Designing a minibinder against a Hymenobacter DUF6984 protein

The target was a DUF6984 family protein from Hymenobacter.

Target sequence: MSRPLTAKEHFLVTLLLTGTAYADQLLPCLSEQRVTEMGDGSMGSVQFYPPSVNAERRFGDAVAEVWLKDEDGMSVLVTLLVDQHGQLHELDVWKVDFSPTVNLQIPSCN

Starting binder sequence: GLKLKDGALVGYSVDKNGNVKLKVIEGESEEVKKFIAELIEAVKSSKSKKEYKEKVKEILKKYVKPEEIEQIAKEAAELFKMYVSTIAKKNQ

Predicted structure:
Amino acid sequence: MSRPLTAKEHFLVTLLLTGTAYADQLLPCLSEQRVTEMGDGSMGSVQFYPPSVNAERRFGDAVAEVWLKDEDGMSVLVTLLVDQHGQLHELDVWKVDFSPTVNLQIPSCN
Amino acid sequence: GLKLKDGALVGYSVDKNGNVKLKVIEGESEEVKKFIAELIEAVKSSKSKKEYKEKVKEILKKYVKPEEIEQIAKEAAELFKMYVSTIAKKNQ
């Protein structure tokens, strides 16, 4: 079942899109986006819904990524991917030891 | 650099055509060759990063000491990014 982006997910996608060639096209659409959770061992990855209409889809591009830390100090790579058509594909959260994400540490503004 | 259970060190890169190049820096064991071959196949055969991560997890269990997993997983993540970006440029 699909759901909207959470506030944290919305912030991460905004952070990742900002300054990229995809920002003008994709940022205005984020509030309308829906995702499904990917079942990746509770690391927190989501796939953008609906999936590409082309079932034989290939990777399009890894638009941007950021290295963060989980609460337990383990490195977490967050990657925003688009499909071969430039549409949002996946927000990937990879905790590098494959354990569940406890509380991903997000940079904050003062 | 990757450091495997048998002490071998491996470097790799992706060229402009999407071909993964391997450089064994130390040790040319068959186990190192198997590891690299499985990793390259994983990056080429996956349709999502989730799928890639699942394959990498299994590969790392077979070849990598627990204390080295964080470093080598970072290298595997960099390989994925290089491969995808190279393919994206090729398709433009």

The structures and outcomes that follow are all predictions from a model, and none has been tested in the laboratory.

The first design took the starting binder as its reference and made two mutations, Lys57Ile and Phe80Tyr. Lys57, in the binder's second helix, had rested on the target's Phe98, and Phe80, in the third, on its Phe59 and Leu81. The predicted loss was large, with no reliable placement on the target. A hydroxyl may be unwelcome in that greasy patch, but either mutation could have been responsible.

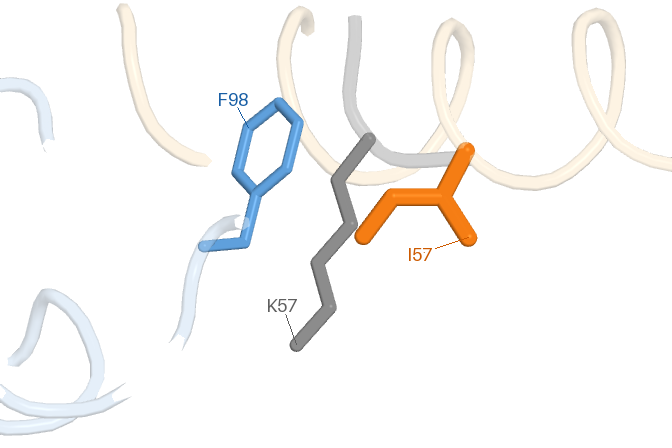
Lys57Ile beside target Phe98, with the old side chain gray, the new one orange and target residues blue. Only one of the repeated predictions is pictured each time, with dashes for its possible hydrogen bonds; a bond that most other predictions lack is treated as absent in the text.

Next came Lys74Glu and Glu78Ile in the third helix. Lys74 had touched the target's Trp67 and hydrogen-bonded to its Ser75, while Glu78 sat near the like charge of its Glu65. The modelled interaction got weaker. Glu74 reached Trp67 and Val96 without the hydrogen bond, and Ile78 found no lasting partner. Any relief from repulsion was apparently outweighed.

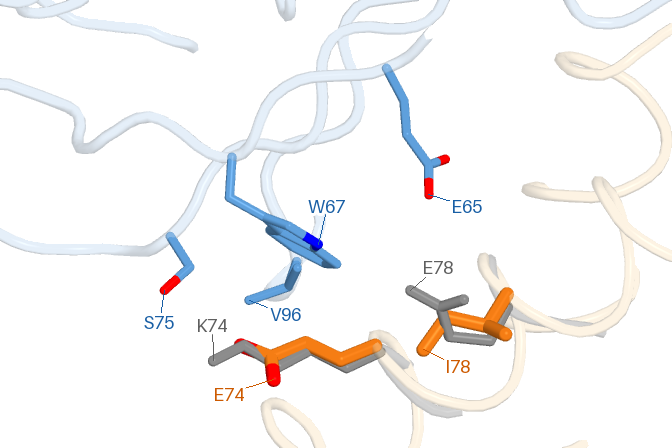
Lys74Glu and Glu78Ile near target Glu65, Trp67, Ser75 and Val96.

Lys49Tyr and Lys57Trp put aromatic rings on the second helix. Lys57 had touched the target's Phe98; Lys49 had lain across its Leu81, Asp92 and Trp94 and hydrogen-bonded to Thr79 and, through the backbone, Glu90. This design was inferior by the score. Both rings found aromatic partners, but position 49 lost its hydrogen bonds and the binder's Lys53 lost its links to target Asp40 and Ser45. The bulk may have disturbed this polar network.

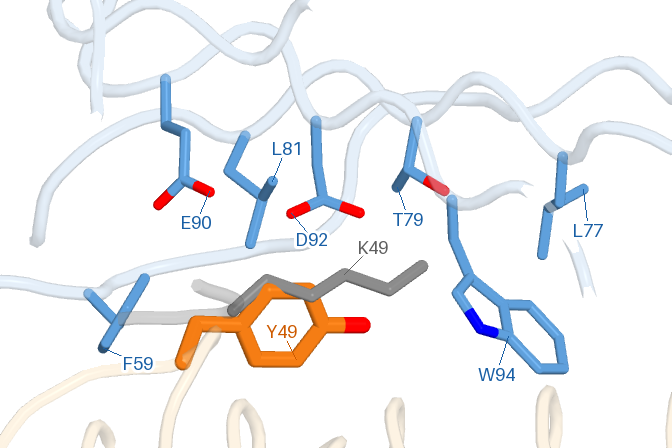
Lys49Tyr among target Phe59, Thr79, Leu81, Asp92 and Trp94.

Lys49Met changed the same lysine, along with Ile69Tyr, where the binder grazed the target's Val96, and Glu78Arg, near its Glu65. Predicted binding was essentially unchanged, and the reference stayed. Met49 still lay on Asp92 and Trp94, Tyr69 remained marginal, and Arg78 formed no stable salt bridge. A flexible, unbranched chain may do much of the job at position 49.

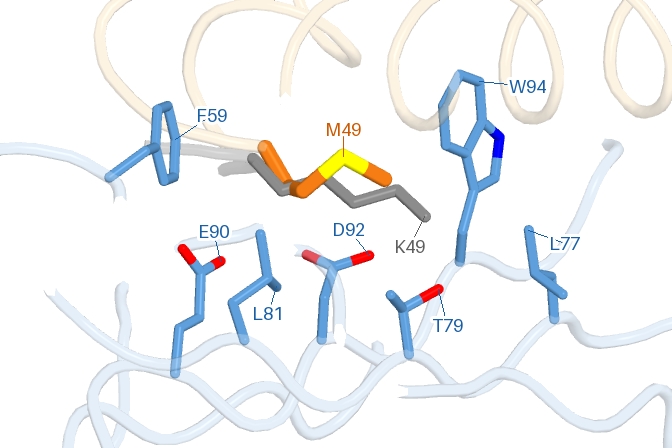
Lys49Met among target Thr79, Leu81, Glu90, Asp92 and Trp94.

Lys53Val was paired with Lys81His. The binder's Lys53 had formed salt bridges with the target's Asp40 and Asp92, hydrogen-bonded to Ser45 and the Val93 backbone, and leaned on Trp94; Lys81 had touched target Glu65. The pair was predicted to impair binding severely, leaving no trustworthy pose. Valine has neither the reach nor the charge for that acidic site, which was the likelier cause.

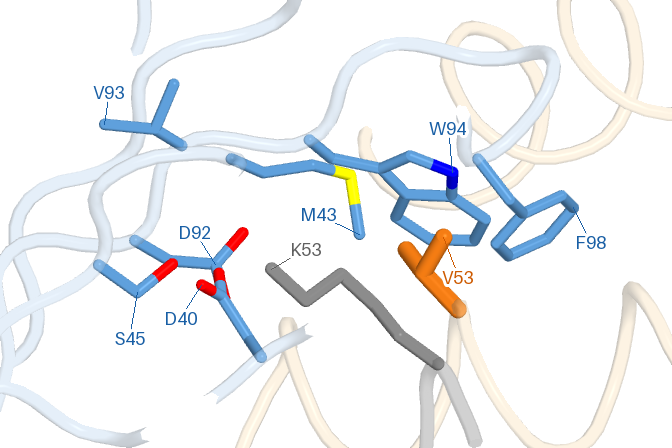
Lys53Val, overlaid on the earlier pose, near target Asp40, Ser45, Asp92 and Trp94.

Glu70Leu and Lys74Ser altered two binder residues that hydrogen-bonded to the target's Ser75. Glu70 also touched its Met74 and Val96, and Lys74 its Trp67. The result was far inferior by the score, and the binder could not be placed with confidence. Removing both long polar side chains may have loosened this end of the helix.

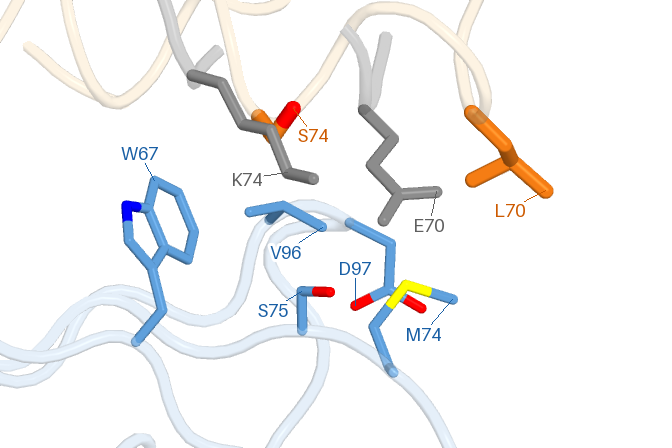
Glu70Leu and Lys74Ser near target Trp67, Met74, Ser75 and Val96.

Lys47Tyr and Ala88Lys worked at the margins, where the binder's loop residue Lys47 brushed the target's Phe59 and His89, and Ala88 met its Asp61. There was no clear predicted gain or loss, so neither was kept. Tyr47 touched target Arg58 and Lys88 formed a salt bridge with Asp61, but such peripheral contacts may be too exposed to add much.

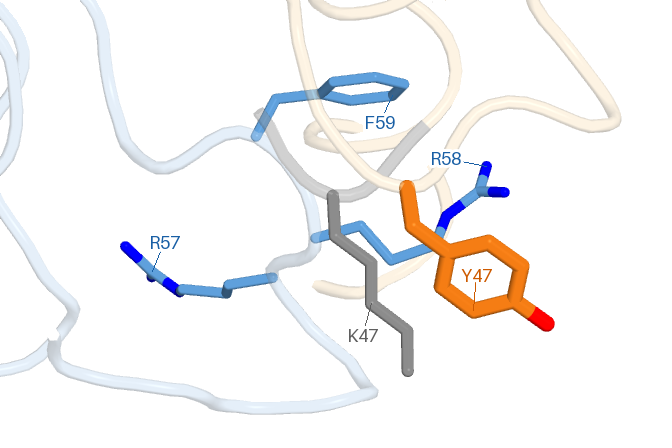
Lys47Tyr beside target Arg57, Arg58 and Phe59.

Lys74Gly and Phe80Gln replaced the binder residues facing the target's Trp67 and Ser75, and its Phe59 and Leu81, respectively. This design was predicted to bind more weakly. Gly74 hardly reached Trp67, and Gln80 made no persistent contact. Lost nonpolar packing was a plausible cause, and glycine also tends to destabilize helices.

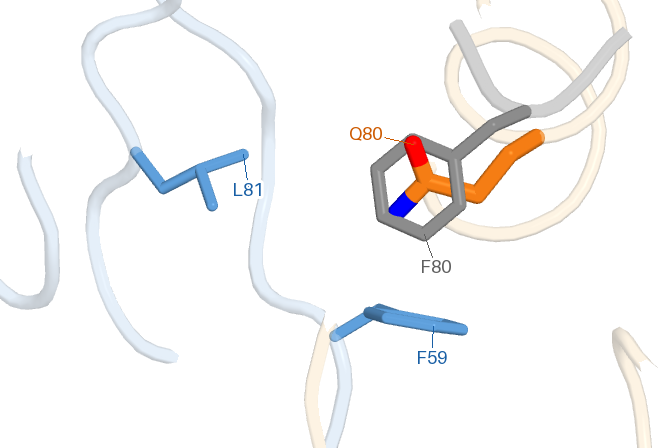
Phe80Gln beside target Phe59 and Leu81.

Lys53Ile revisited the lysine between the target's Asp40 and Asp92, together with Ile69Ala at the fringe near its Val96. The modelled interaction got much weaker, and no dependable pose emerged. Like valine, isoleucine would leave those carboxylates without their partner, although a role for Ala69 could not be excluded.

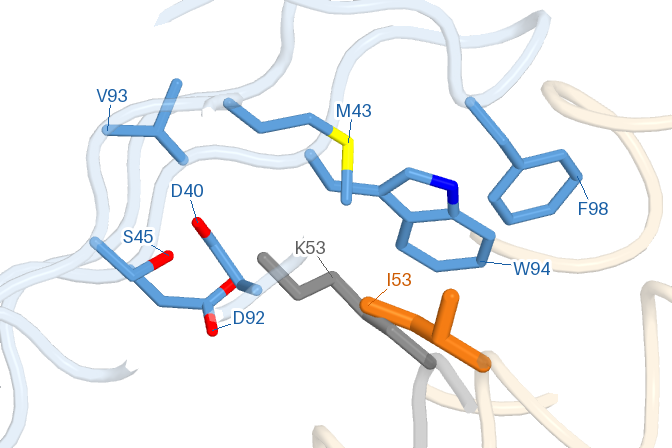
Lys53Ile among target Asp40, Ser45, Asp92 and Trp94.

Tyr52Phe, Lys57Arg and Glu78Ile followed. The original residues had sat against the target's Trp94, against its Phe98 and near its Glu65, in that order. The predicted loss was large. Phe52 and Arg57 kept their partners and Ile78 had none, yet the binder's Lys50 and Lys53 lost their contact and salt bridge, respectively, with target Asp40. Why such mild substitutions would do that was unclear.

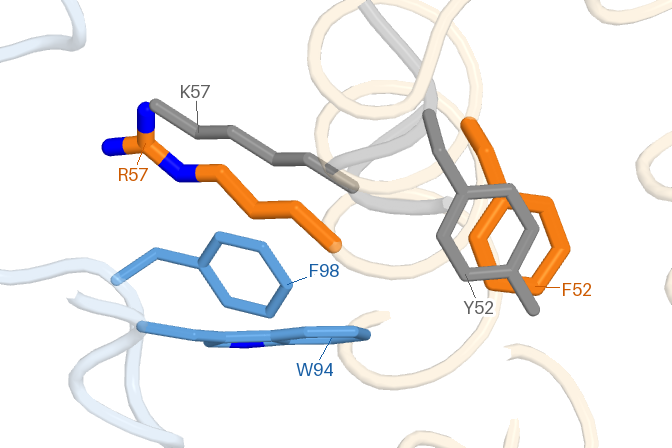
Lys57Arg and Tyr52Phe against target Trp94 and Phe98.

Lys49Arg and Lys50Val changed neighbors whose backbones both took part in hydrogen bonds with the target's Glu90; Lys50 also touched its Met38 and Asp40. The mutations were predicted to impair binding. Arg49 gained a salt bridge with Asp92 but let go of Thr79 and Trp94, and both Glu90 bonds vanished. The new charge pair probably could not repay those losses.

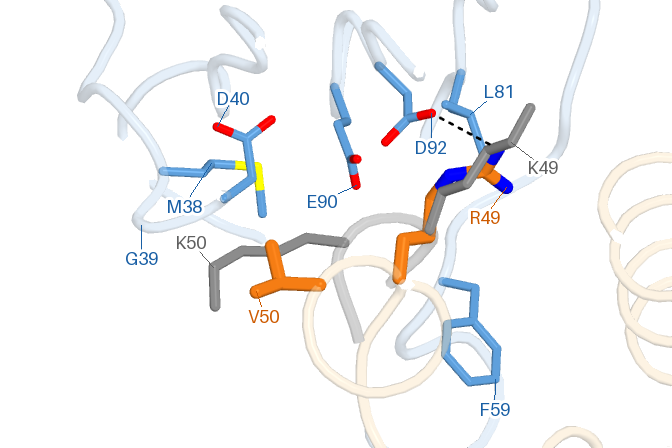
Lys49Arg and Lys50Val near target Met38, Asp40, Glu90 and Asp92.

Lys49Gln and Glu70Met replaced the binder's hydrogen-bonding partners for the target's Thr79 and Ser75. The design was inferior by the score. Gln49 bonded to target Asp92 instead and left Leu81 and Glu90, while Met70 kept only the packing on Met74 and Val96. With methionine tolerated at 49 earlier, the missing Thr79 bond alone seemed an insufficient explanation.

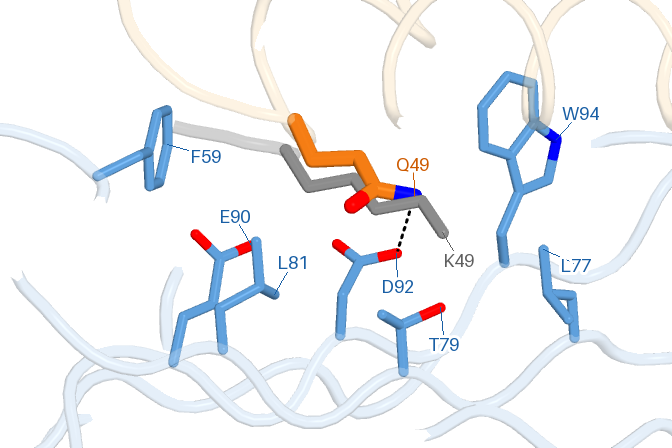
Lys49Gln among target Thr79, Leu81, Glu90, Asp92 and Trp94.

Lys47Arg came with Tyr52Val. Lys47 had only skimmed the target's Phe59 and His89, whereas Tyr52 lay against its Trp94. Binding was predicted to be far weaker, with no credible pose. Since position 47 had accepted tyrosine, suspicion fell on position 52, whose ring may both contact Trp94 and support the binder's fold.

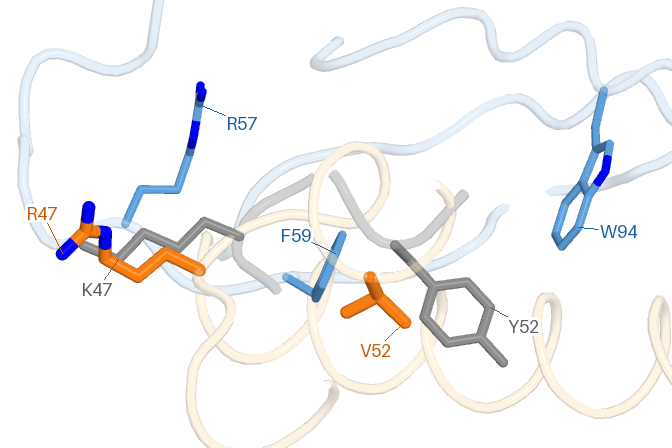
Lys47Arg and Tyr52Val, overlaid on the earlier pose, near target Arg57, Phe59 and Trp94.

Lys50Ser and Glu70His were tried together. Lys50 had contacted the target's Met38, Asp40 and Glu90, and Glu70 its Met74, Ser75 and Val96. The modelled interaction got stronger, and this became the reference. Ser50 kept Met38 and Glu90 and added a backbone hydrogen bond with Asp92, His70 stayed on Met74 and Val96, and the binder's Lys49 gained a salt bridge with target Glu65. A smaller residue at 50 may have let the helix settle, or removing an acid at 70 may have suited this acidic surface.

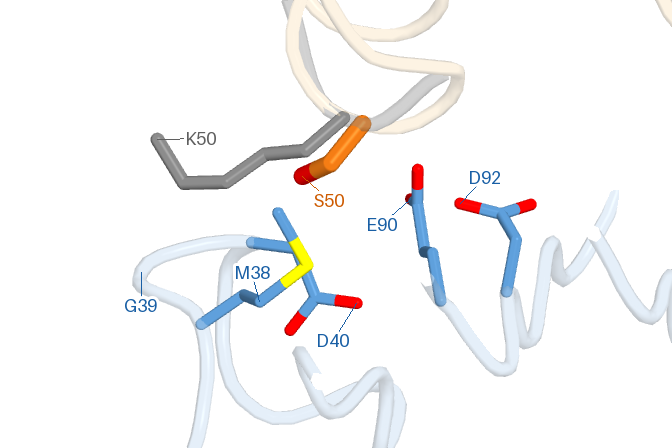
Lys50Ser near target Met38, Asp40, Glu90 and Asp92.

On that background came Lys61Glu, Lys74Arg and Tyr83Arg. Of the old residues, only Lys74 steadily touched the target, at Trp67 and Val96. The outcome was a predicted loss. Arg74 lay on Trp67 and hydrogen-bonded to Ser75, Glu61 and Arg83 stayed out of contact, and the binder's Phe80 slipped off target Leu81. That slip, or the acid at 61, may have mattered.

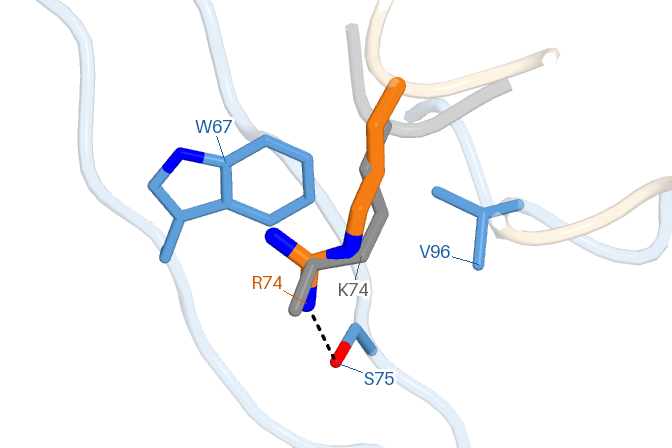
Lys74Arg beside target Trp67, Ser75 and Val96.

Lys49Arg and Lys53His then replaced the lysines that formed salt bridges with the target's Glu65 and with its Asp40 and Asp92, respectively. The design was far inferior by the score and had no convincing pose. Histidine is shorter than lysine and mostly neutral, so it probably could not serve the acidic site, though Arg49 may have contributed.

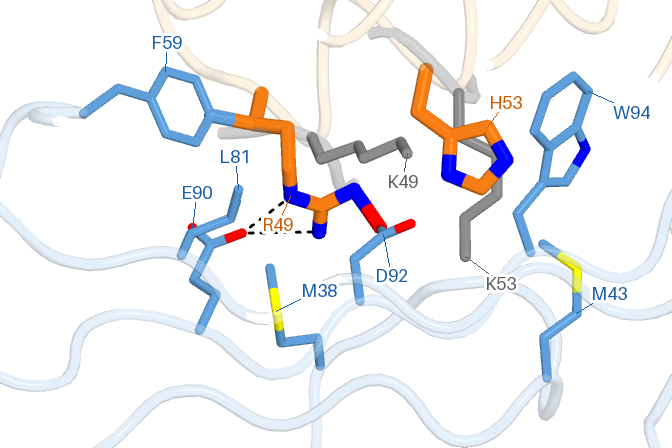
Lys49Arg and Lys53His near target Met43, Glu90, Asp92 and Trp94.

Lys49Arg was also combined with Tyr52Trp, at two binder positions that both touched the target's Trp94. The modelled interaction weakened greatly. Trp52 kept that contact, but Arg49 gave up Glu65, Thr79 and Trp94 while pairing with Asp92, and the binder's Lys53 drew away from target Met43 and Phe98. The larger side chains may have crowded the site.

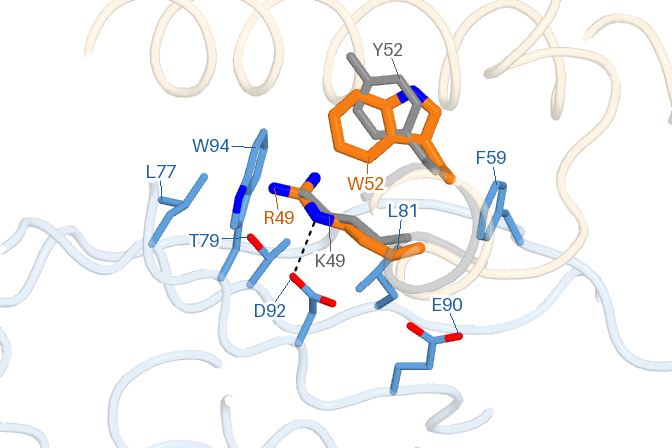
Lys49Arg and Tyr52Trp near target Thr79, Leu81, Asp92 and Trp94.

Lys74Arg and Tyr83Arg returned, now with Leu39Phe in the first helix. Lys74 had touched the target's Trp67 and Val96, while Leu39 and Tyr83 had no regular contact. This combination was predicted to improve binding and became the reference. Arg74 again engaged Trp67 and Ser75, Arg83 grazed Phe59, and the binder's Glu54 and Ala76 reached target Asp40 and Trp94. Because the same arginines had lost alongside Glu61, the difference lay in leaving out that acid, adding Phe39, or both. Phe39 stayed clear of the target, so any effect was presumably through the fold.

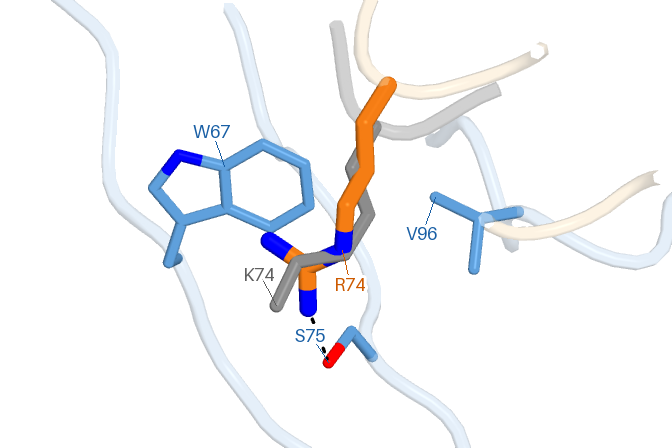
Lys74Arg near target Trp67, Ser75 and Val96.

His70Lys and Ile72Val altered the third helix, where His70 touched the target's Val96 and Ile72 had no stable contact. The design was predicted to bind more tightly, and both mutations were kept. Lys70 spanned target Met74, Val96 and Asp97, Val72 remained out of contact, and the binder's Ser50 regained a backbone bond with Asp92 that had lapsed in the previous reference. A long, positive side chain plausibly suited a greasy patch edged by an acid, although its effect was not isolated.

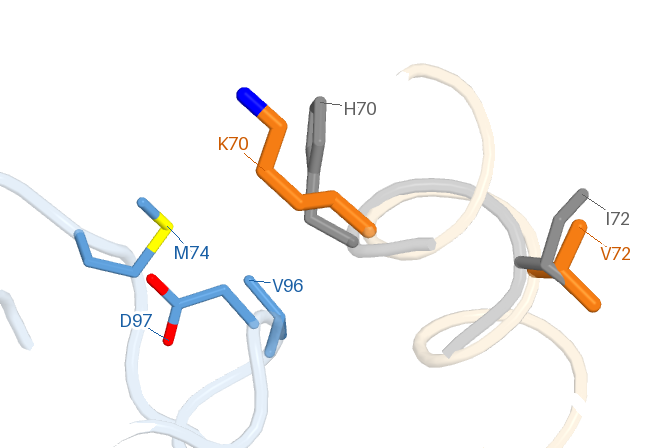
His70Lys and Ile72Val near target Met74, Val96 and Asp97.

That design was the best overall, far superior to the start by the score and with a confidently modelled interface. It carried Leu39Phe, Lys50Ser, Glu70Lys, Ile72Val, Lys74Arg and Tyr83Arg.

Final binder sequence: GLKLKDGALVGYSVDKNGNVKLKVIEGESEEVKKFIAEFIEAVKSSKSKSEYKEKVKEILKKYVKPEEIKQVAREAAELFKMRVSTIAKKNQ

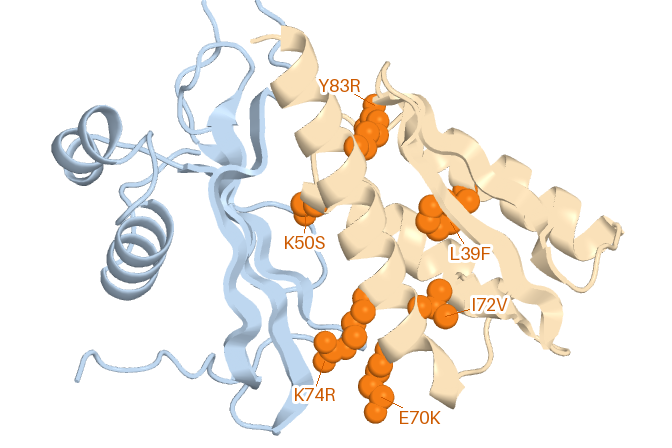
The final complex, with the target pale blue, the binder pale orange and the mutated side chains as orange spheres.

The predictions favored a binder that surrounds the target's Trp94 and answers the nearby acids with long, positive side chains. On the second helix, that meant Lys53 between target Asp40 and Asp92, Tyr52 on Trp94, Lys57 on Phe98, serine at 50, and a slender chain at 49, with lysine retained and methionine tolerated. On the third, it meant lysine at 70 near target Val96 and Asp97, arginine or lysine at 74 on Trp67, alanines against Trp94, and Phe80 on Phe59 and Leu81.

They disfavored designs that replaced Tyr52, Lys53, Lys57 or Phe80, put arginine or tyrosine at 49, or made position 74 short or acidic, while an extra salt bridge at the rim brought no evident gain. Since mutations always came in groups, these preferences were inferred from combinations.